The binder covers a surface of the bacterial ribosomal protein S18-alanine N-acetyltransferase where tryptophan and methionine side chains form a hydrophobic patch, bordered by charged residues and loops bearing prolines and tyrosines.

Target sequence: MRLTDLPAVYAIELASFTTPWPPHAYRSELETNRMATYLVVRAADELVGYAGMWVMVDEAHITTFAVHPAWRRRRVGERLLLALLDLALERRAREATLEVRLSNLPARRLYEKYGFRPVGIRPNYYSDDREDALIMTTETLDSARMAERIERLRAELATLQAHGTAGSQPVRAGDEPDRPRDQPHPPGAGPGP

Starting design, a 63-residue minibinder: MSYRFKLFLNALKRFIEKYSEYMRKRGRDSVDYSITVTVDSEGYVHLTLTLDGEVYNTIVEKV

Backbone model:
Amino acid sequence: MRLTDLPAVYAIELASFTTPWPPHAYRSELETNRMATYLVVRAADELVGYAGMWVMVDEAHITTFAVHPAWRRRRVGERLLLALLDLALERRAREATLEVRLSNLPARRLYEKYGFRPVGIRPNYYSDDREDALIMTTETLDSARMAERIERLRAELATLQAHGTAGSQPVRAGDEPDRPRDQPHPPGAGPGP
Amino acid sequence: MSYRFKLFLNALKRFIEKYSEYMRKRGRDSVDYSITVTVDSEGYVHLTLTLDGEVYNTIVEKV
Repeated sequence: MRLTDLPAVYAIELASFTTPWPPHAYRSELETNRMATYLVVRAADELVGYAGMWVMVDEAHITTFAVHPAWRRRRVGERLLLALLDLALERRAREATLEVRLSNLPARRLYEKYGFRPVGIRPNYYSDDREDALIMTTETLDSARMAERIERLRAELATLQAHGTAGSQPVRAGDEPDRPRDQPHPPGAGPGP
Repeated sequence: MSYRFKLFLNALKRFIEKYSEYMRKRGRDSVDYSITVTVDSEGYVHLTLTLDGEVYNTIVEKV
């Protein structure tokens, strides 16, 4: 995600959330937050989704995740989540965690498919309606079971892409090279804070 | 408190927990930390974590 992406990101934000982040939120995360990483996904030149996480020692906390409403049910969310988990592993996260509305069954099913499991509830978490948040966390990301799950799901997505879904183009995980350059640790996970 | 404020505050608390565990495995039983909430001259609300002298800052909202 780059600063030039923010108009398109904010358009998806307003279309996706009843409690959108404030206009300067994403800029702040990109410019000042040393823990944060944000990805975009494109269909050709169109930004169709984005996600972000904080990597803190060995834990990736997914802070936001959205797909453009017109691109839902095209596995954009699966491609984006797969890219986040790959990047979390590259940054030496052993677990990924998130909060999701109890009522958001499509999002919960997506996360469960990728190895997230319910681990708790935050009561009255969402400001608009006081809905509870479900806390979901993966097992150890580098476990044999998790690696087998991810490899199976990657192969499934590659098969669908190779058959060329009508009106779709290959989706990329971000604007940067297919993989970030190797860094030993996220800034927050260095030999000291 | 806003949803974004709760999200980021909980994430920073988790960071302290994970860092303390990491340092305990390296022979340290405690870590120095503080979380502060400040409002800057432009009205932005900051969450700042100081963790063993390292500073992590995020902007959560505007007043």

The binder lays its first helix across the target's W21, W54 and M56, while its third strand runs past the target's S28, R34 and M35. All structures and outcomes here are computed rather than measured, and real binding may differ. Each mutant is compared with the parent, meaning the best design so far, and replacements are always in the binder.

## Mutant 1: L7W

Is L7W predicted to make a weaker or stronger partner for the target?

Result: Weaker, it appears. The binder's L7 rests against target T63, and its backbone hydrogen-bonds to target Y125. The mutant cannot be placed reliably, perhaps because tryptophan is too bulky here.

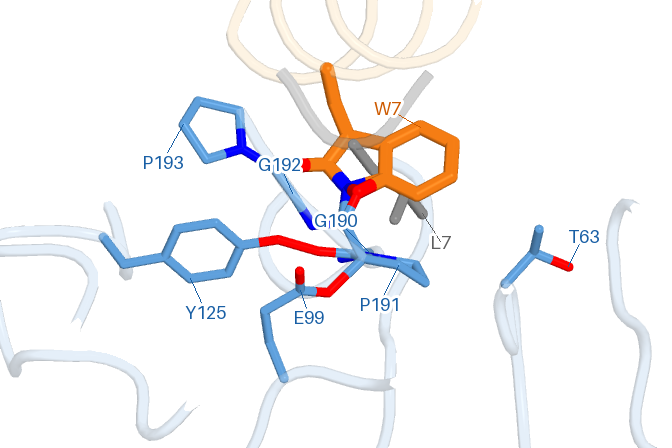
L7W near target T63, E99 and Y125, with the old side chain gray, the new one orange and target residues blue. Only one of the repeated predictions is pictured each time, with dashes for its possible hydrogen bonds; the text counts only contacts that most of the models share.

## Mutant 2: Y3A and R4E

True or false: Y3A with R4E strengthens predicted binding.

Result: False; modelled binding gets weaker. In the parent, Y3 lies against target Y125 and Y126, and R4 against target W21 and P22. No dependable complex emerges, and either the lost ring or the reversed charge could be responsible.

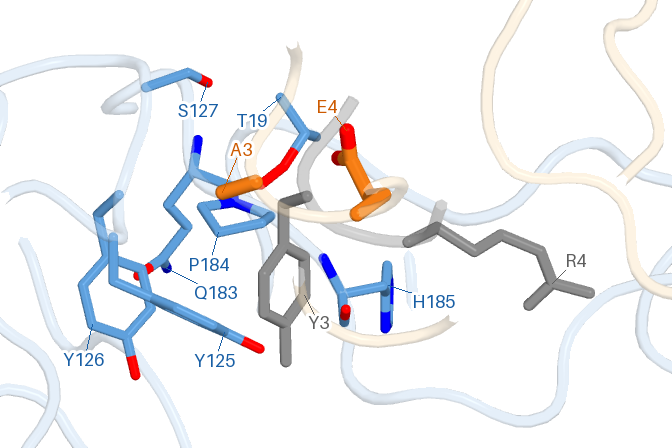
Y3A and R4E near target T19, Y125, Y126 and S127.

## Mutant 3: I59H

Does I59H reduce predicted binding?

Result: No, computed binding holds. Histidine keeps isoleucine's contact with target S28 and also reaches target H24. This polar edge seems to accept either side chain, and the parent stays.

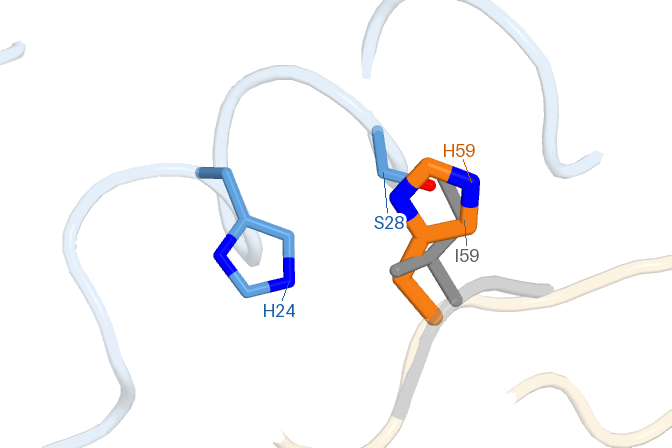
I59H beside target H24 and S28.

## Mutant 4: L7A, F15W and N57K

Is this triple mutant expected to hold the target more tightly?

Result: Seemingly not; its predicted grip loosens greatly. Alanine shortens the side chain that meets target T63, and tryptophan enlarges the one against target M35, M56 and V57. The binder's N57 only grazes the target. With no trustworthy arrangement to inspect, a cavity and crowding remain guesses.

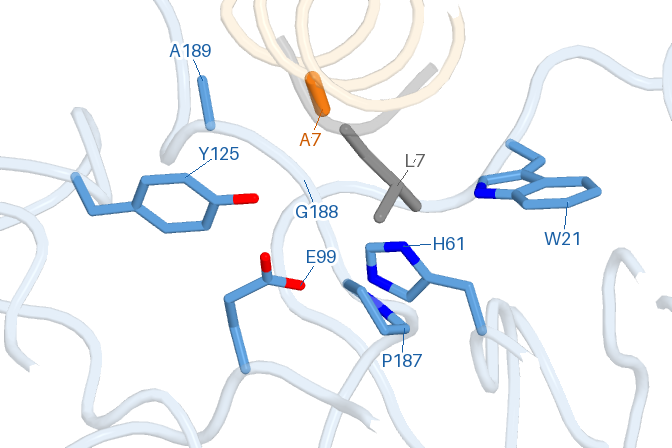
L7A near target W21, H61, E99 and Y125.

## Mutant 5: K6T and K18Q

Do K6T and K18Q make a weaker or stronger predicted partner?

Result: Much weaker, the prediction suggests. The parent's K6 hydrogen-bonds to the backbone of target N124, and its K18 forms a salt bridge with target D58. The mutant's placement is uncertain, but threonine is short and glutamine uncharged, so both links may suffer.

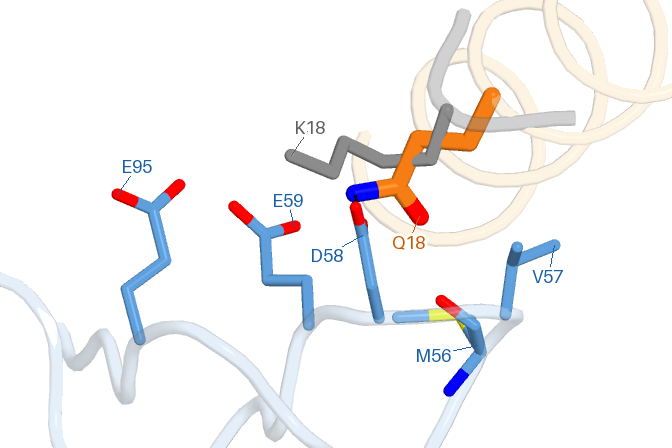
K18Q near target V57, D58 and E59.

## Mutant 6: A11L and E54D

True or false: A11L with E54D strengthens modelled binding.

Result: True, predicted binding improves. Leucine meets the same target residues as alanine, W54, M56 and H61, and plausibly fills the space better. Aspartate preserves the salt bridge to target R34. Neither is tested alone, but the pair gains despite lost hydrogen bonds to target N124 and Y125, and this mutant becomes the parent.

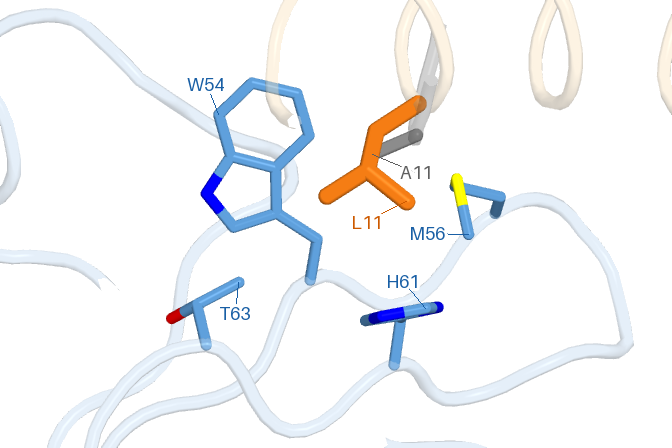
A11L among target W54, M56, H61 and T63.

## Mutant 7: F15I and I59V

Do F15I and I59V reduce computed binding?

Result: Yes, they are predicted to reduce it. Binder position 15 trades target V57 for W54, while position 59 withdraws from target H24 and only brushes A25 and S28. Both side chains shrink, which probably leaves the packing less complete.

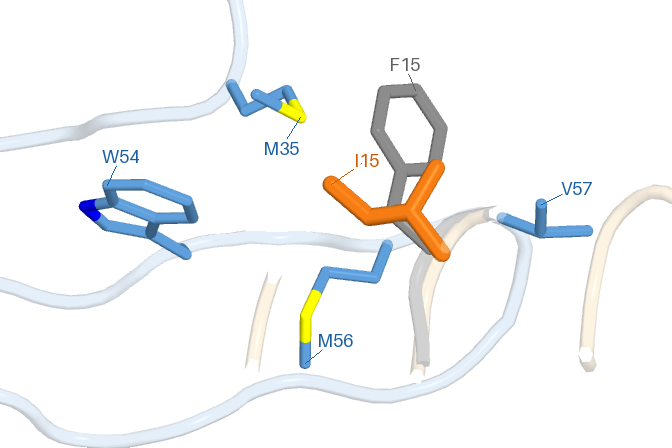
F15I beside target M35, W54, M56 and V57.

## Mutant 8: L11I and Y56D

Do L11I and Y56D tighten the modelled hold on the target?

Result: Seemingly not; the predicted grip is far looser. Isoleucine keeps leucine's neighbours, although its branching suits a helix less well. Aspartate gains a salt bridge to target R34 but gives up tyrosine's packing against target R34 and M35. Either replacement could carry the cost.

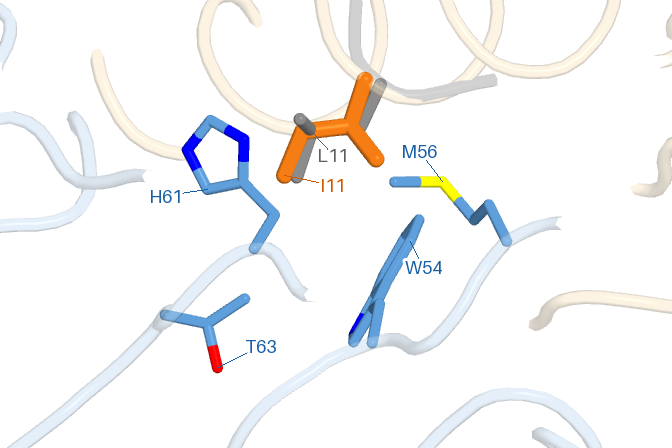
L11I among target W54, M56, H61 and T63.

## Mutant 9: E42N and Y56L

Is the E42N and Y56L mutant a weaker or stronger predicted partner?

Result: Apparently neither, so the parent stays. The binder's E42 has little contact to lose. Leucine still lies against target R34 and M35, and a backbone hydrogen bond to R34 forms, suggesting that binder position 56 can do without a ring.

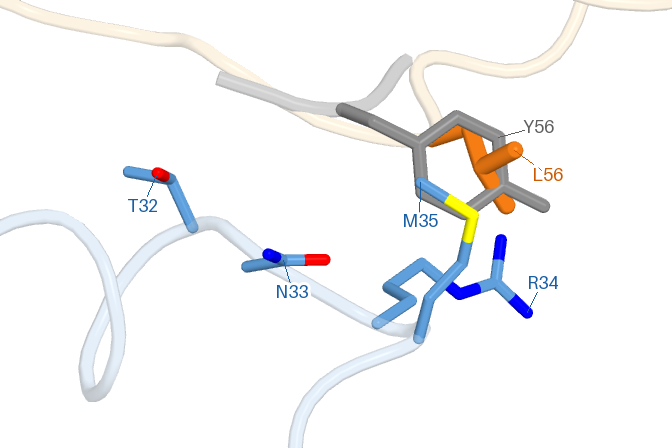
Y56L beside target T32, N33, R34 and M35.

## Mutant 10: Y44F

True or false: Y44F strengthens predicted binding.

Result: False; computed binding is essentially unchanged. The ring still meets target P22 and H24, and adds P23. The hydroxyl seems dispensable, but the parent keeps its tyrosine.

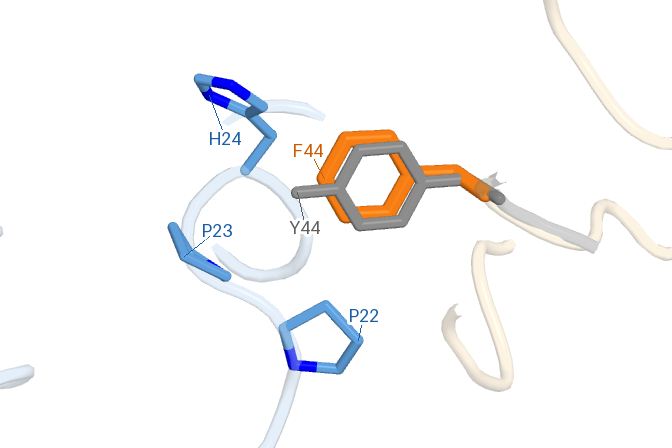
Y44F beside target P22, P23 and H24.

## Mutant 11: R4W, E42F and T58V

Do R4W, E42F and T58V reduce modelled binding?

Result: No, they are predicted to increase it, and all three pass into the parent. Tryptophan keeps contact with target W21, adds P20 and hydrogen-bonds to the backbone of T19. Valine loses threonine's hydrogen bond to target E29 but offers target W54 a wholly nonpolar neighbour. The binder's F42 makes no lasting contact. This mutant alone cannot apportion the credit.

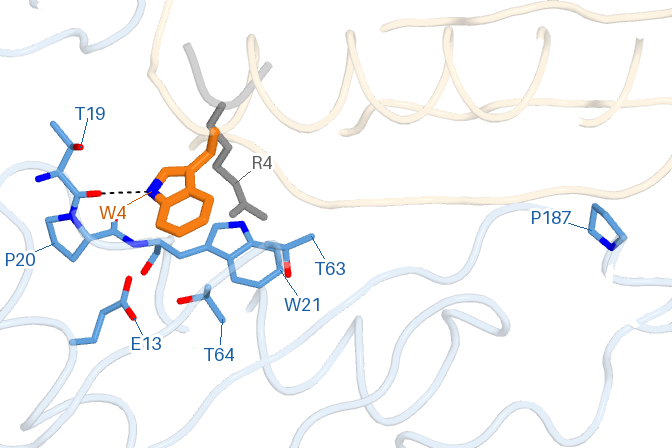
R4W near target E13, T19, P20 and W21.

## Mutant 12: S2L, L11I and Y56I

Is the binder expected to hold on more tightly with S2L, L11I and Y56I?

Result: Seemingly not; its computed grip loosens sharply. Binder position 2 stays peripheral, position 11 keeps its neighbours, and position 56 touches target W54 as well as M35, so the contacts do not explain the drop. L11I has now appeared in two large losses, which casts suspicion on its shape without isolating it.

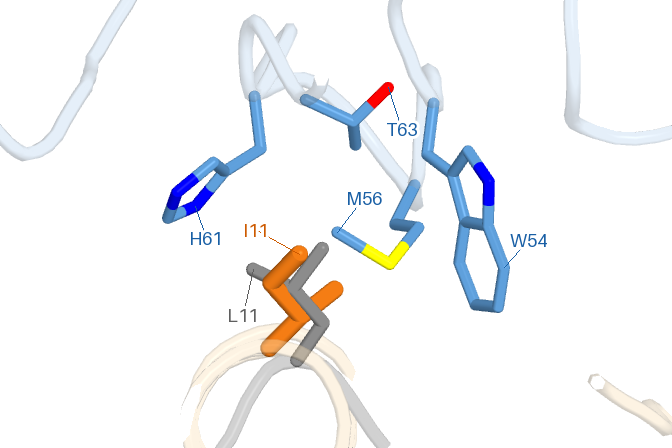
L11I with target W54, M56, H61 and T63.

## Mutant 13: F8E and Y22I

Do F8E and Y22I give a weaker or stronger modelled partner?

Result: Far weaker, by the prediction. The parent's F8 nestles among target W21, W54 and T63, whereas glutamate scarcely reaches W54. Binder position 22 still meets target V57, but the binder's I59 loses several contacts. Putting a charge into the aromatic patch is the likelier cause, though it is not tested separately.

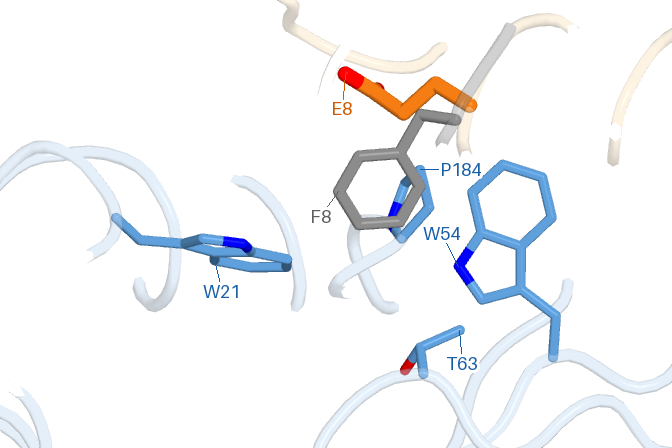
F8E near target W21, W54 and T63.

## Mutant 14: K18M

True or false: K18M strengthens computed binding.

Result: False; predicted binding weakens. Methionine lies along the target from M56 to E59 but cannot form lysine's salt bridge with target D58. Broader packing apparently does not repay the loss of a positive charge at this acidic edge.

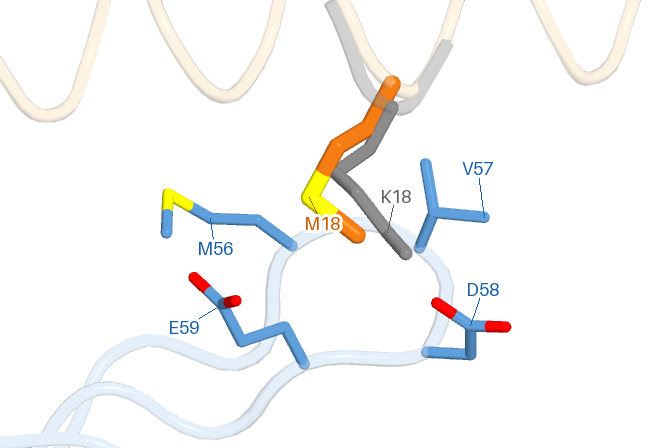
K18M beside target M56, V57, D58 and E59.

## Mutant 15: S2Y, Y22E and M23N

Do S2Y, Y22E and M23N reduce predicted binding?

Result: Yes, modelled binding falls. Glutamate largely gives up tyrosine's contact with target V57, and the binder's W4 loses its hydrogen bond to target T19. Binder positions 2 and 23 hardly engage the target before or after, so Y22E is a plausible but unproven cause.

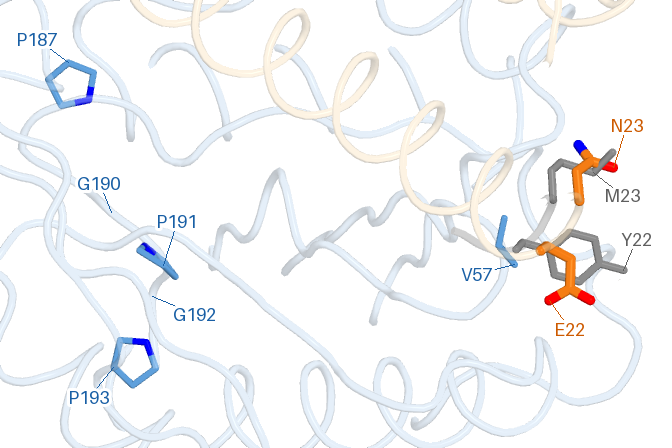
Y22E and M23N with target V57 and G190 to P193.

## Mutant 16: K6M and K18Q

Do K6M and K18Q tighten the predicted hold?

Result: Seemingly not; the modelled grip loosens. Methionine loses lysine's hydrogen bonds to the backbone of target N124 and Y125. Glutamine stays against target V57 but has no salt bridge to D58, a loss shared with K18M.

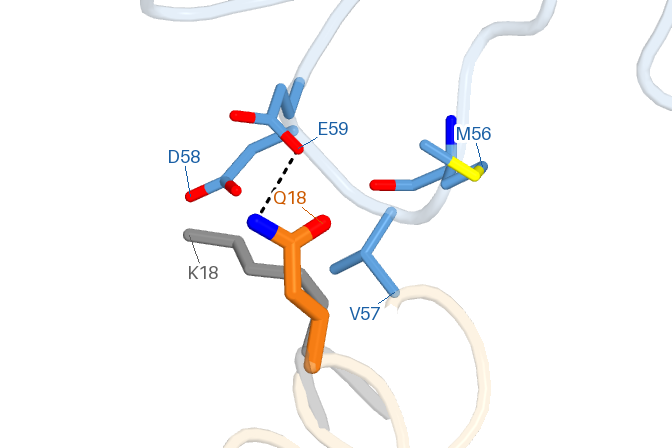
K18Q beside target M56, V57, D58 and E59.

## Mutant 17: W4R

Is W4R expected to make a weaker or stronger partner?

Result: Stronger, it appears from the prediction, and the replacement is kept. The restored arginine retains contact with target W21 and a hydrogen bond to the T19 backbone, and adds a salt bridge to target E13 that may explain the gain. This suggests that mutant 11 owes its improvement to E42F, T58V or both.

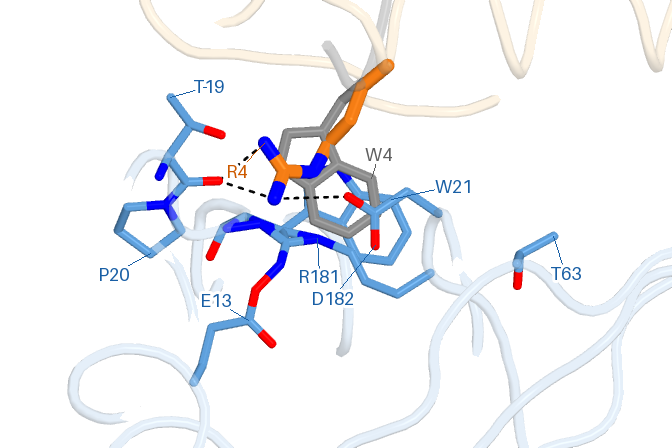
W4R near target E13, T19, P20 and W21.

## What the target wants

Mutant 17 is the best design overall and is predicted to bind far better than the start, with a confidently modelled interface. It carries A11L, E42F, E54D and T58V.

Final sequence: MSYRFKLFLNLLKRFIEKYSEYMRKRGRDSVDYSITVTVDSFGYVHLTLTLDGDVYNVIVEKV

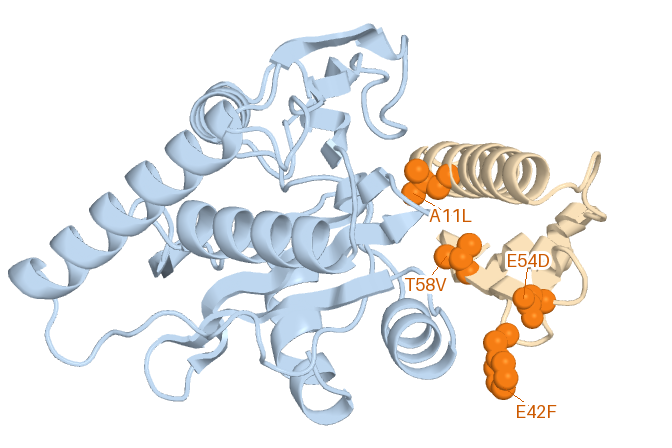
The final complex, with the target pale blue, the binder pale orange and side chains that differ from the start as orange spheres.

The predictions favor a hydrophobic helix face, with the binder's L7, F8, L11, L12 and F15 covering the patch around target W54 and M56. On the binder's strand, V58 joins this cluster, and position 56 accepts tyrosine or leucine against target M35.

Around that centre they favor complementary charges: the binder's R4, R14, K18 and D54 pair with target E13, E59, D58 and R34, respectively. The binder's Y3 and K6 engage the target's tyrosine loop, while binder positions 44 and 59 tolerate phenylalanine and histidine, respectively.

Single replacements argue against tryptophan at binder position 7 and against removing the charge at 18. Combined replacements argue, less directly, against acidic residues at 8, 22 or 56, isoleucine at 11, and resizing F15. Above all, the predictions favor well-fitted nonpolar side chains in the middle and intact salt bridges at the rim.